# Side-chain swaps in an antibody Fv against a glutaredoxin-like protein

The target was a glutaredoxin-like protein from an unclassified Coemansia, possibly a single domain of it.

Target sequence: MVAKRGAQRLMLTMFTHNRCQLCVHAKEALEHVRQQIPFDIKEVDIRKPGNEAWFEEYKHDVPVIHVNDEFLLWHRVDVAETVAKLQKIQESGSGQQSSAGPGDTRE

Starting design: VH: QVQLQQSGAELVKPGASVKISCKASGVTFNSRIVNWVKQRPGKGLEWIGQINPKFDLENYNGKFKGKATLTADKSSSTAYMQLSSLSSEDSAVYFCARLPVRRRAGRKTYWGQGTSVTVSS VL: DIQMTQTTSSLSASLGDRVTISCRASQDVGVHVNWYQQKPDGTVKLLIYYSDELYSGVPSRFSGSGSGTDYSLTISNLEQEDIATYFCQQSYSYPFTFGGGTKLEIK

Every structure described here, and every gain, loss or lack of change in affinity, was computed rather than measured. Numbering runs sequentially along each chain. Antibody residues are labelled heavy or light, and unlabelled residues belong to the target.

In the starting design, CDR-H2 lay against a target strand and helix: heavy Lys54 paired with Glu70, while heavy Phe55 and heavy Leu57 met Ile89. CDR-H3 reached the aromatic residues Tyr58, Phe71 and Trp74 and the acidic Glu56 and Glu57. The light chain touched His60, Asp61, Trp74 and His75. Each mutant was compared with the parent sequence, meaning the best design up to that point.

1. The swaps were heavy Asn52 to Arg, heavy Arg103 to Met and light Tyr92 to Phe. The asparagine had no steady partner, the arginine bonded to Glu56 and Glu57, and the tyrosine touched Trp74 and His75. The mutant was expected to enhance affinity and became the parent sequence. In a shifted pose, heavy Arg52 hydrogen-bonded to the Phe71 backbone and light Phe92 rested against Leu22 and His75. These gains may have outweighed the bonds lost at heavy position 103.

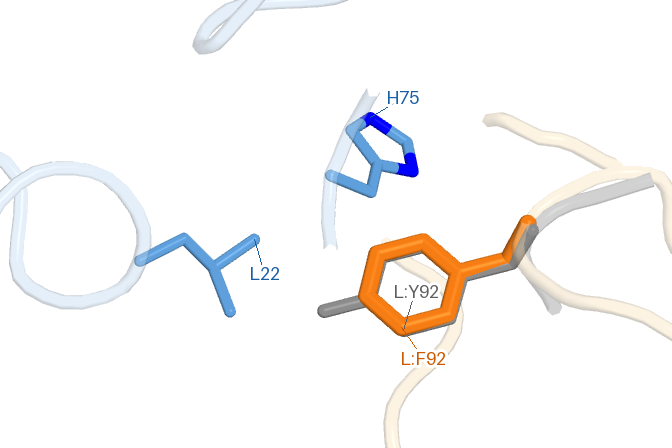
Light Tyr92 to Phe beside Leu22 and His75, with the old binder overlaid on the new pose (old side chain gray, new orange, target blue). Here and below, any dashes link polar atoms that lie close in one sampled model; some don't hold up in repeat predictions, and the text doesn't count them.

2. Heavy Phe29 to Ile, heavy Arg102 to Pro and heavy Ala105 to Ser came together. Only the arginine had engaged the target, touching Asp61, Phe71 and Trp74 and pairing with Glu107. Reduced affinity was expected, and the parent sequence stood. Proline kept only Phe71, so lost packing may have contributed, although heavy Arg98 took over the salt bridge.

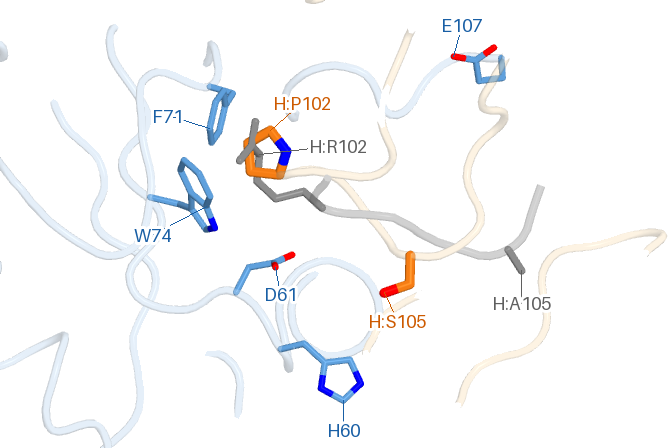
Heavy Arg102 to Pro and heavy Ala105 to Ser, with Asp61, Phe71, Trp74 and Glu107.

3. This mutant combined heavy Arg104 to Lys, light Phe92 to Ser and light Phe96 to Trp. The arginine had bonded to Glu57 and Gly103, light Phe92 had covered Leu22 and His75, and light Phe96 had met Trp74. The set was expected to reduce affinity greatly and was discarded. Lysine merely leaned on Glu57, serine kept only a backbone bond to His75, and tryptophan found no lasting contact. The loss of two aromatic contacts probably compounded the loss of polar bonds.

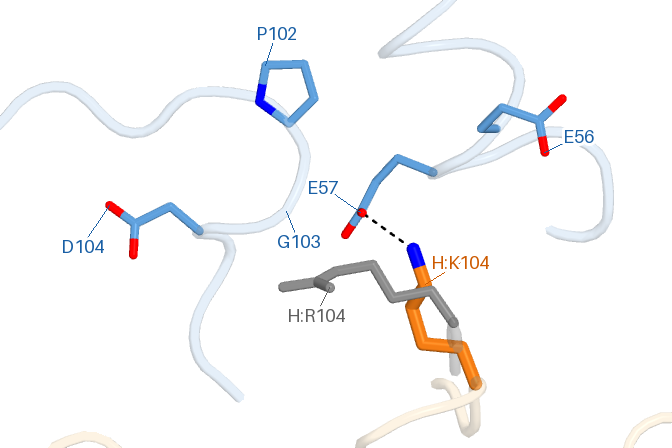
Heavy Arg104 to Lys near Glu57 and Gly103.

4. Heavy Arg32 to Tyr and light Val31 to Ile accompanied heavy Arg102 to Pro. Heavy Arg32 had grazed Glu107, the valine had touched His60, and heavy Arg102 had spanned Asp61, Phe71, Trp74 and Glu107. Predicted affinity hardly moved, so nothing was kept. Proline lay against Asp61 and Phe71, and isoleucine retained His60. New packing between light Tyr50 and Asp61 may have offset the lost contacts.

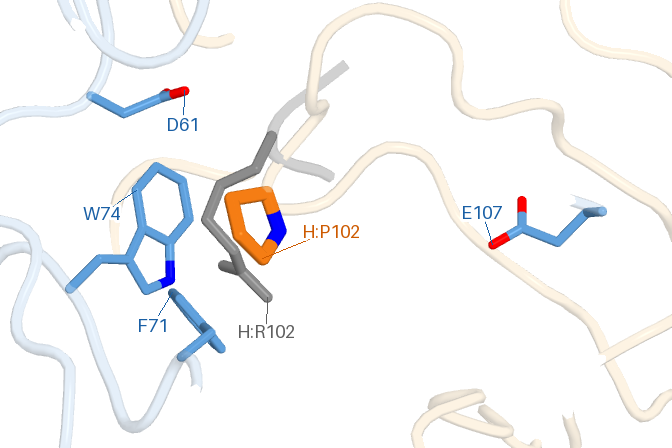
Heavy Arg102 to Pro among Asp61, Phe71, Trp74 and Glu107.

5. The swaps were heavy Ser31 to Asp, heavy Ile33 to Asp and light His32 to Ile. The serine had touched Arg106, the isoleucine Glu107, and the histidine His60 and His75. They were expected to leave affinity about the same, and the parent sequence remained. Heavy Asp31 formed a salt bridge with Arg106, perhaps compensating as the other two positions largely disengaged.

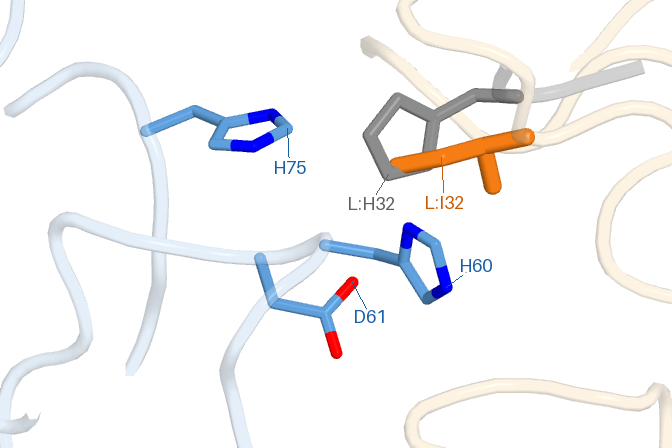
Light His32 to Ile beside His60, Asp61 and His75.

6. Heavy Pro100 to Arg, heavy Arg102 to Pro and heavy Ala105 to Ser were joined by light His32 to Asn. Of the old residues, the arginine had touched Asp61, Phe71, Trp74 and Glu107, and the histidine His60 and His75. Enhanced affinity was expected, and all four swaps were carried forward. Heavy Pro102 now nestled against Tyr58, Asp61, Phe71 and Trp74, heavy Met103 reached Phe71, and light Asn32 hydrogen-bonded to Asp61. Proline's ring suits aromatic surfaces, but mutants 2 and 4 suggested that its fit depended on the accompanying swaps.

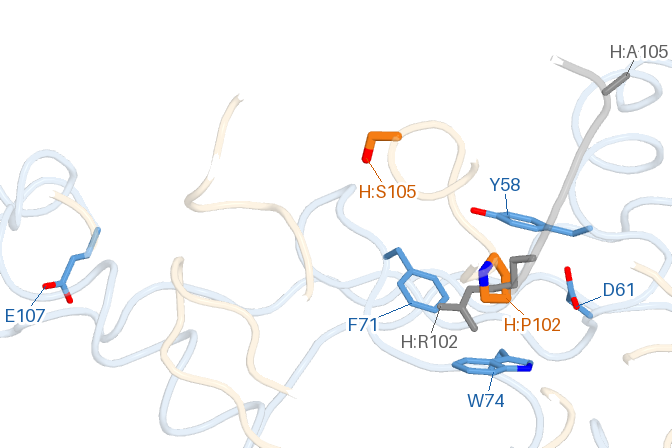
Heavy Arg102 to Pro and heavy Ala105 to Ser, with Tyr58, Asp61, Phe71 and Trp74.

7. This mutant carried heavy Lys54 to Asn, light Tyr50 to His, light Phe92 to Asn and light Phe96 to Leu. The lysine had paired with Glu70, the tyrosine had met His60 and Asp61, and the phenylalanines had covered Leu22, His75 and Trp74. A large predicted reduction in affinity ruled it out. The pose moved, the Glu70 salt bridge became a hydrogen bond, and the three light positions kept firm contact only with His60. Smaller side chains probably left the surface poorly covered.

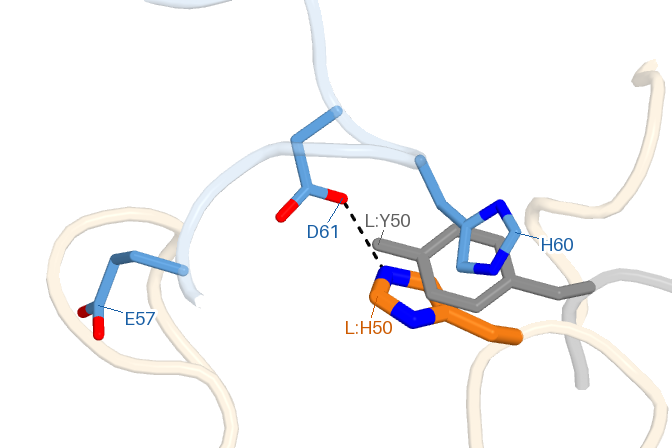
Light Tyr50 to His near Glu57, His60 and Asp61.

8. Heavy Ile33 to Leu and heavy Val34 to Met changed residues without steady target contacts, while light Val31 to Ile changed one touching His60. Affinity was expected to stay much the same, and the swaps were not retained. Isoleucine still met His60 and the heavy pair remained uninvolved, as might be anticipated for conservative swaps. Hydrogen bonds elsewhere to Lys85 and Asp61 disappeared at little apparent cost.

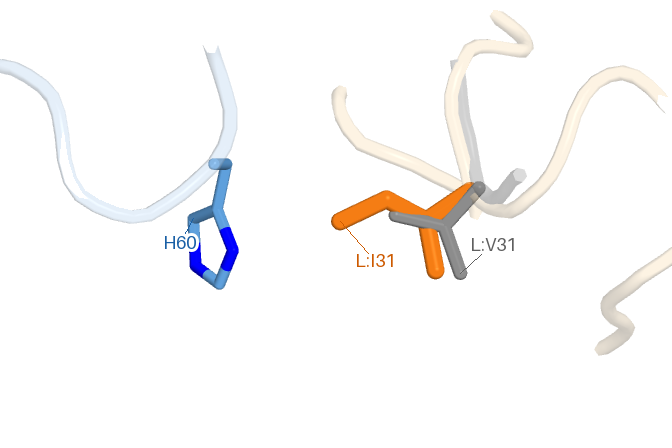
Light Val31 to Ile beside His60.

9. The swaps were heavy Asn30 to Thr, heavy Arg52 to Glu, heavy Arg107 to Gln and light Tyr94 to Phe. The asparagine had no steady partner, while the others had engaged the Phe71 backbone, Glu57 and Trp74, respectively. Expected to reduce affinity sharply, the mutant was dropped. All three contacts faded as the pose shifted and heavy Glu52 paired with Lys85. Replacing two positive charges may have drawn the antibody into a poorer placement.

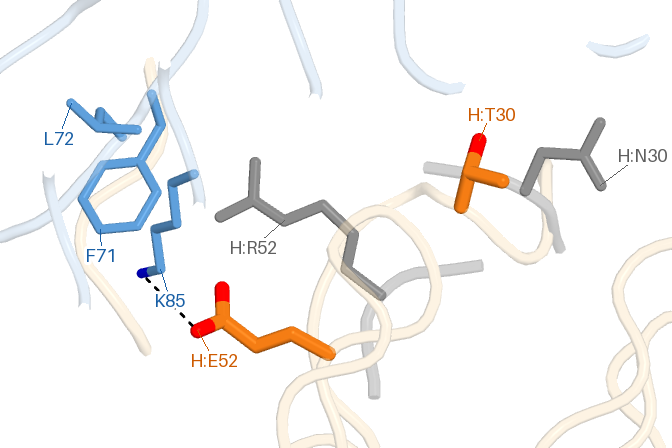
Heavy Arg52 to Glu and heavy Asn30 to Thr, with Phe71, Leu72 and Lys85.

10. Heavy Arg52 to Asp, heavy Arg107 to Lys and light Tyr94 to Phe altered the same partners of Phe71, Glu57 and Trp74. This combination was expected to reduce affinity and was set aside. Lysine preserved the salt bridge and phenylalanine the packing, but aspartate made no steady contact. Suspicion therefore fell on heavy position 52, where a short carboxylate could not replace arginine as a hydrogen-bond donor.

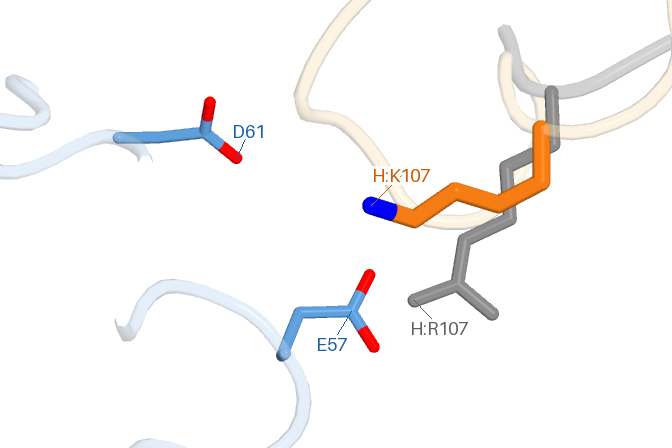
Heavy Arg107 to Lys near Glu57 and Asp61.

11. Heavy Arg52 to Trp, heavy Lys54 to Glu and light Ser91 to Tyr replaced residues that had bonded to Phe71, paired with Glu70 and brushed Trp74, respectively. Predicted affinity fell, leaving the parent sequence in place. Tryptophan kept the backbone bond, and tyrosine made only glancing contacts. Likelier causes were the like charges of heavy Glu54 and target Glu70, and the lost bridge from heavy Arg107 to Glu57.

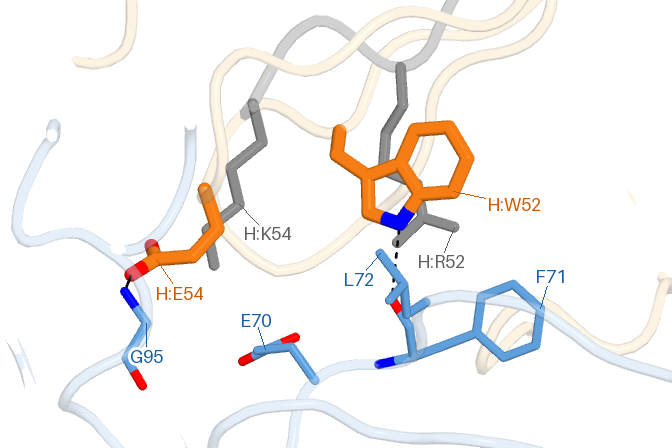
Heavy Lys54 to Glu and heavy Arg52 to Trp, with Glu70, Phe71 and Leu72.

12. This mutant combined heavy Leu57 to Gly, heavy Pro102 to Leu and light Asn32 to Asp. The leucine had lain along Lys85, Lys88 and Ile89, the proline against the aromatic patch, and the asparagine against Asp61. It was expected to reduce affinity greatly and was rejected. No reliable pose emerged, so its contacts could not be read. Lost helix packing, a looser CDR-H3 and repulsion from Asp61 were all possible causes.

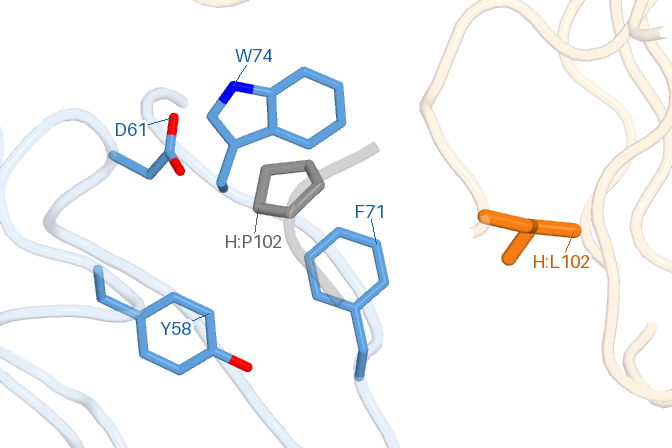
Heavy Pro102 to Leu, overlaid on the earlier pose, with Tyr58, Asp61, Phe71 and Trp74.

13. The swaps were heavy Phe29 to Ile, light Val29 to Ile and light Val31 to Ile. Only light Val31 had steadily touched the target, at His60. Together they were expected to enhance affinity, and they entered the parent sequence. Their own contacts were unchanged, but heavy Arg32 and heavy Arg98 gained salt bridges to Glu107, and light Phe92 reached Arg76. The benefit was probably indirect, arising from how the loops settled.

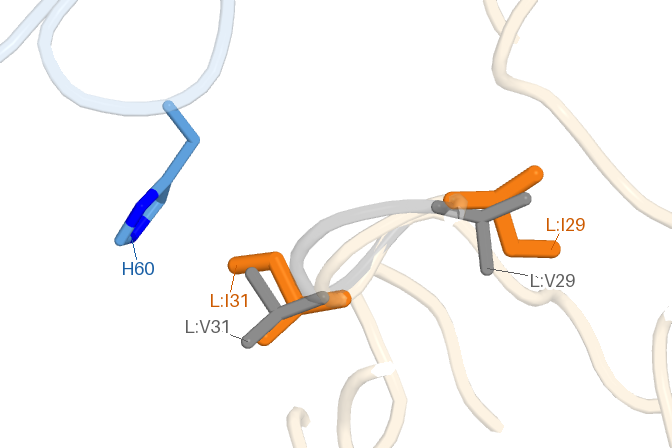
Light Val31 to Ile and light Val29 to Ile, with His60.

14. Heavy Arg32 to Tyr, heavy Arg52 to Tyr, heavy Val101 to Pro and heavy Arg107 to Tyr came together. The arginines had paired with Glu107, Glu70 and Glu57, respectively, and the valine had touched Trp74. Affinity was expected to drop steeply, so none was kept. The tyrosines rested on Asp104, Phe71 and Gly103, while proline only skimmed Trp74. Neutral rings apparently could not replace the three salt bridges collectively.

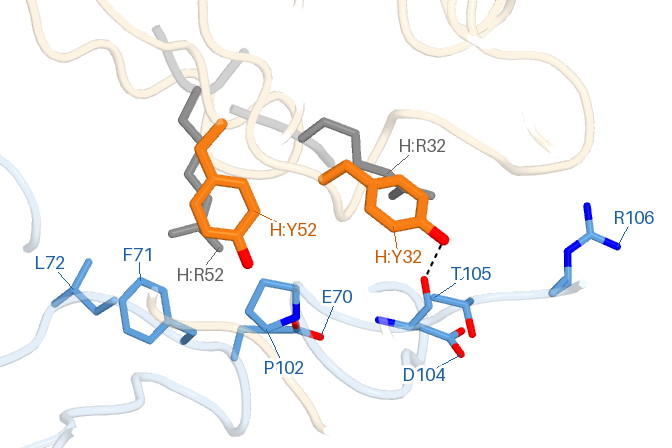
Heavy Arg32 to Tyr and heavy Arg52 to Tyr, with Glu70, Phe71 and Asp104.

15. This mutant carried heavy Lys54 to Ser, heavy Met103 to Leu, light Ile31 to Tyr and light Tyr50 to Ser. The first three old residues had met Glu70, Phe71 and His60, respectively, and the tyrosine both His60 and Asp61. It was expected to reduce affinity markedly and went no further. Leucine and the new tyrosine kept their partners, but heavy Ser54 offered Glu70 only a hydrogen bond and light Ser50 lost Asp61. The serines seemed the likeliest causes, though heavy Arg98 also parted from Glu107.

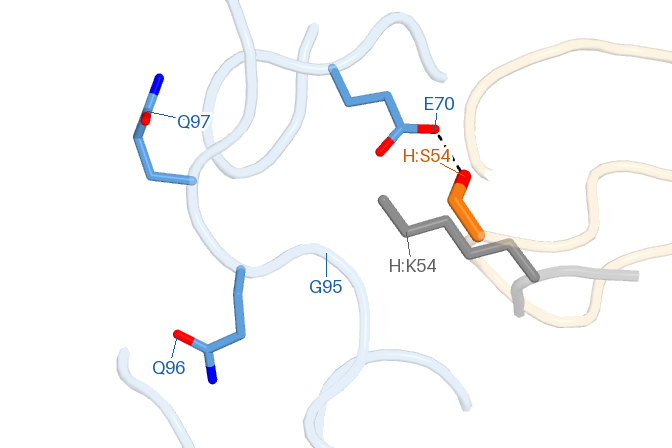
Heavy Lys54 to Ser near Glu70, Gln96 and Gln97.

16. Heavy Arg98 to Tyr, heavy Met103 to Ile and light Glu53 to Thr replaced residues that had paired with Glu107, pressed on Phe71 and grazed His60. The prediction was reduced affinity, and the parent sequence stood. Isoleucine retained Phe71, whereas the other two made no steady contact. The missing Glu107 salt bridge was the most plausible cost.

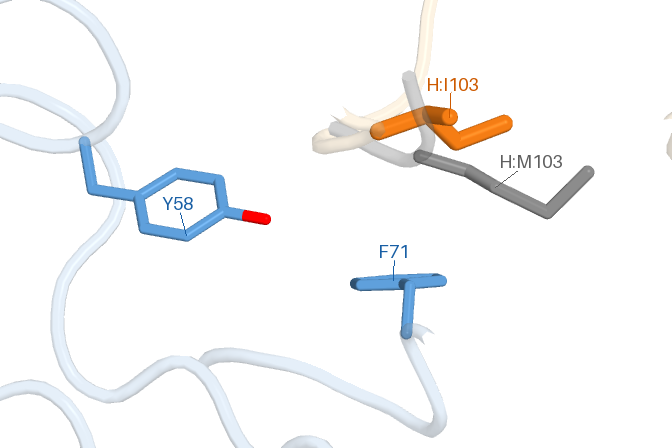
Heavy Met103 to Ile beside Tyr58 and Phe71.

17. The swaps were heavy Pro102 to Leu, heavy Arg107 to Leu and light Ile31 to Phe. The old residues had engaged the aromatic patch, Glu57 and His60, respectively. A large reduction in affinity was expected, and the mutant was discarded. In an altered pose, heavy Leu102 missed Tyr58, heavy Leu107 lay against Glu107, and light Phe31 left His60. Losing both proline's rigidity and the Glu57 salt bridge may have unseated CDR-H3.

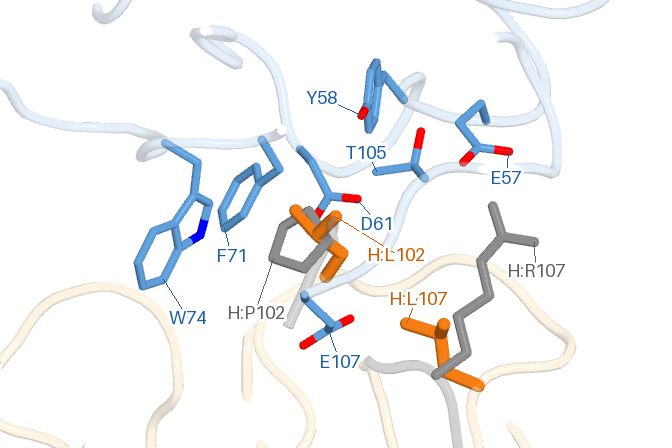
Heavy Pro102 to Leu and heavy Arg107 to Leu, with Glu57, Tyr58, Phe71, Trp74 and Glu107.

18. Heavy Arg32 to Tyr was combined with heavy Ile33 to Leu and heavy Val34 to Met. Only the arginine had a steady partner, Glu107. The swaps were expected to leave affinity essentially unchanged and were not adopted. Tyrosine scarcely reached Glu107, while heavy Leu57 regained Ile89, suggesting that this particular salt bridge was dispensable or easily offset.

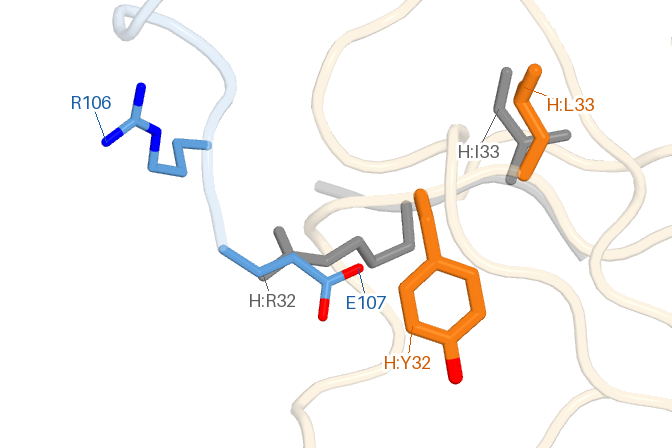
Heavy Arg32 to Tyr and heavy Ile33 to Leu, with Arg106 and Glu107.

The best design was mutant 13, which also held the swaps of mutants 1 and 6. Its interface was modelled with confidence, and its predicted affinity was far above that of the starting design.

Final design: VH: QVQLQQSGAELVKPGASVKISCKASGVTINSRIVNWVKQRPGKGLEWIGQIRPKFDLENYNGKFKGKATLTADKSSSTAYMQLSSLSSEDSAVYFCARLRVPMRSGRKTYWGQGTSVTVSS VL: DIQMTQTTSSLSASLGDRVTISCRASQDIGINVNWYQQKPDGTVKLLIYYSDELYSGVPSRFSGSGSGTDYSLTISNLEQEDIATYFCQQSFSYPFTFGGGTKLEIK

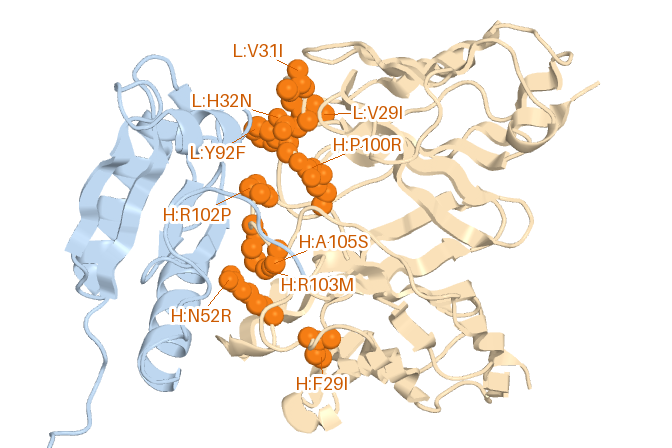
The final complex, with the target pale blue, the binder pale orange and side chains that differ from the start as orange spheres.

Because swaps always came in groups, the preferences of single positions remained inferences. The predictions favored a nonpolar centre over Tyr58, Phe71 and Trp74, built from heavy Val101, heavy Pro102 and heavy Met103. They also favored aromatic rings alongside it: light Tyr50 on His60 and Asp61, light Phe92 on Leu22 and His75, and light Tyr94 and light Phe96 on Trp74. Valine or isoleucine at light position 31 suited His60, while heavy Phe55 and heavy Leu57 covered the helix.

Around that centre, the predictions favored positive side chains facing target glutamates: heavy Arg52 and heavy Lys54 at Glu70, heavy Arg107 at Glu57, and heavy Arg98 at Glu107. Heavy positions 31 to 34 appeared more forgiving. The predictions disfavored mutants that put acids at heavy positions 52 or 54, neutralized those four basic residues, shrank the light-chain rings, or replaced heavy Pro102 with leucine.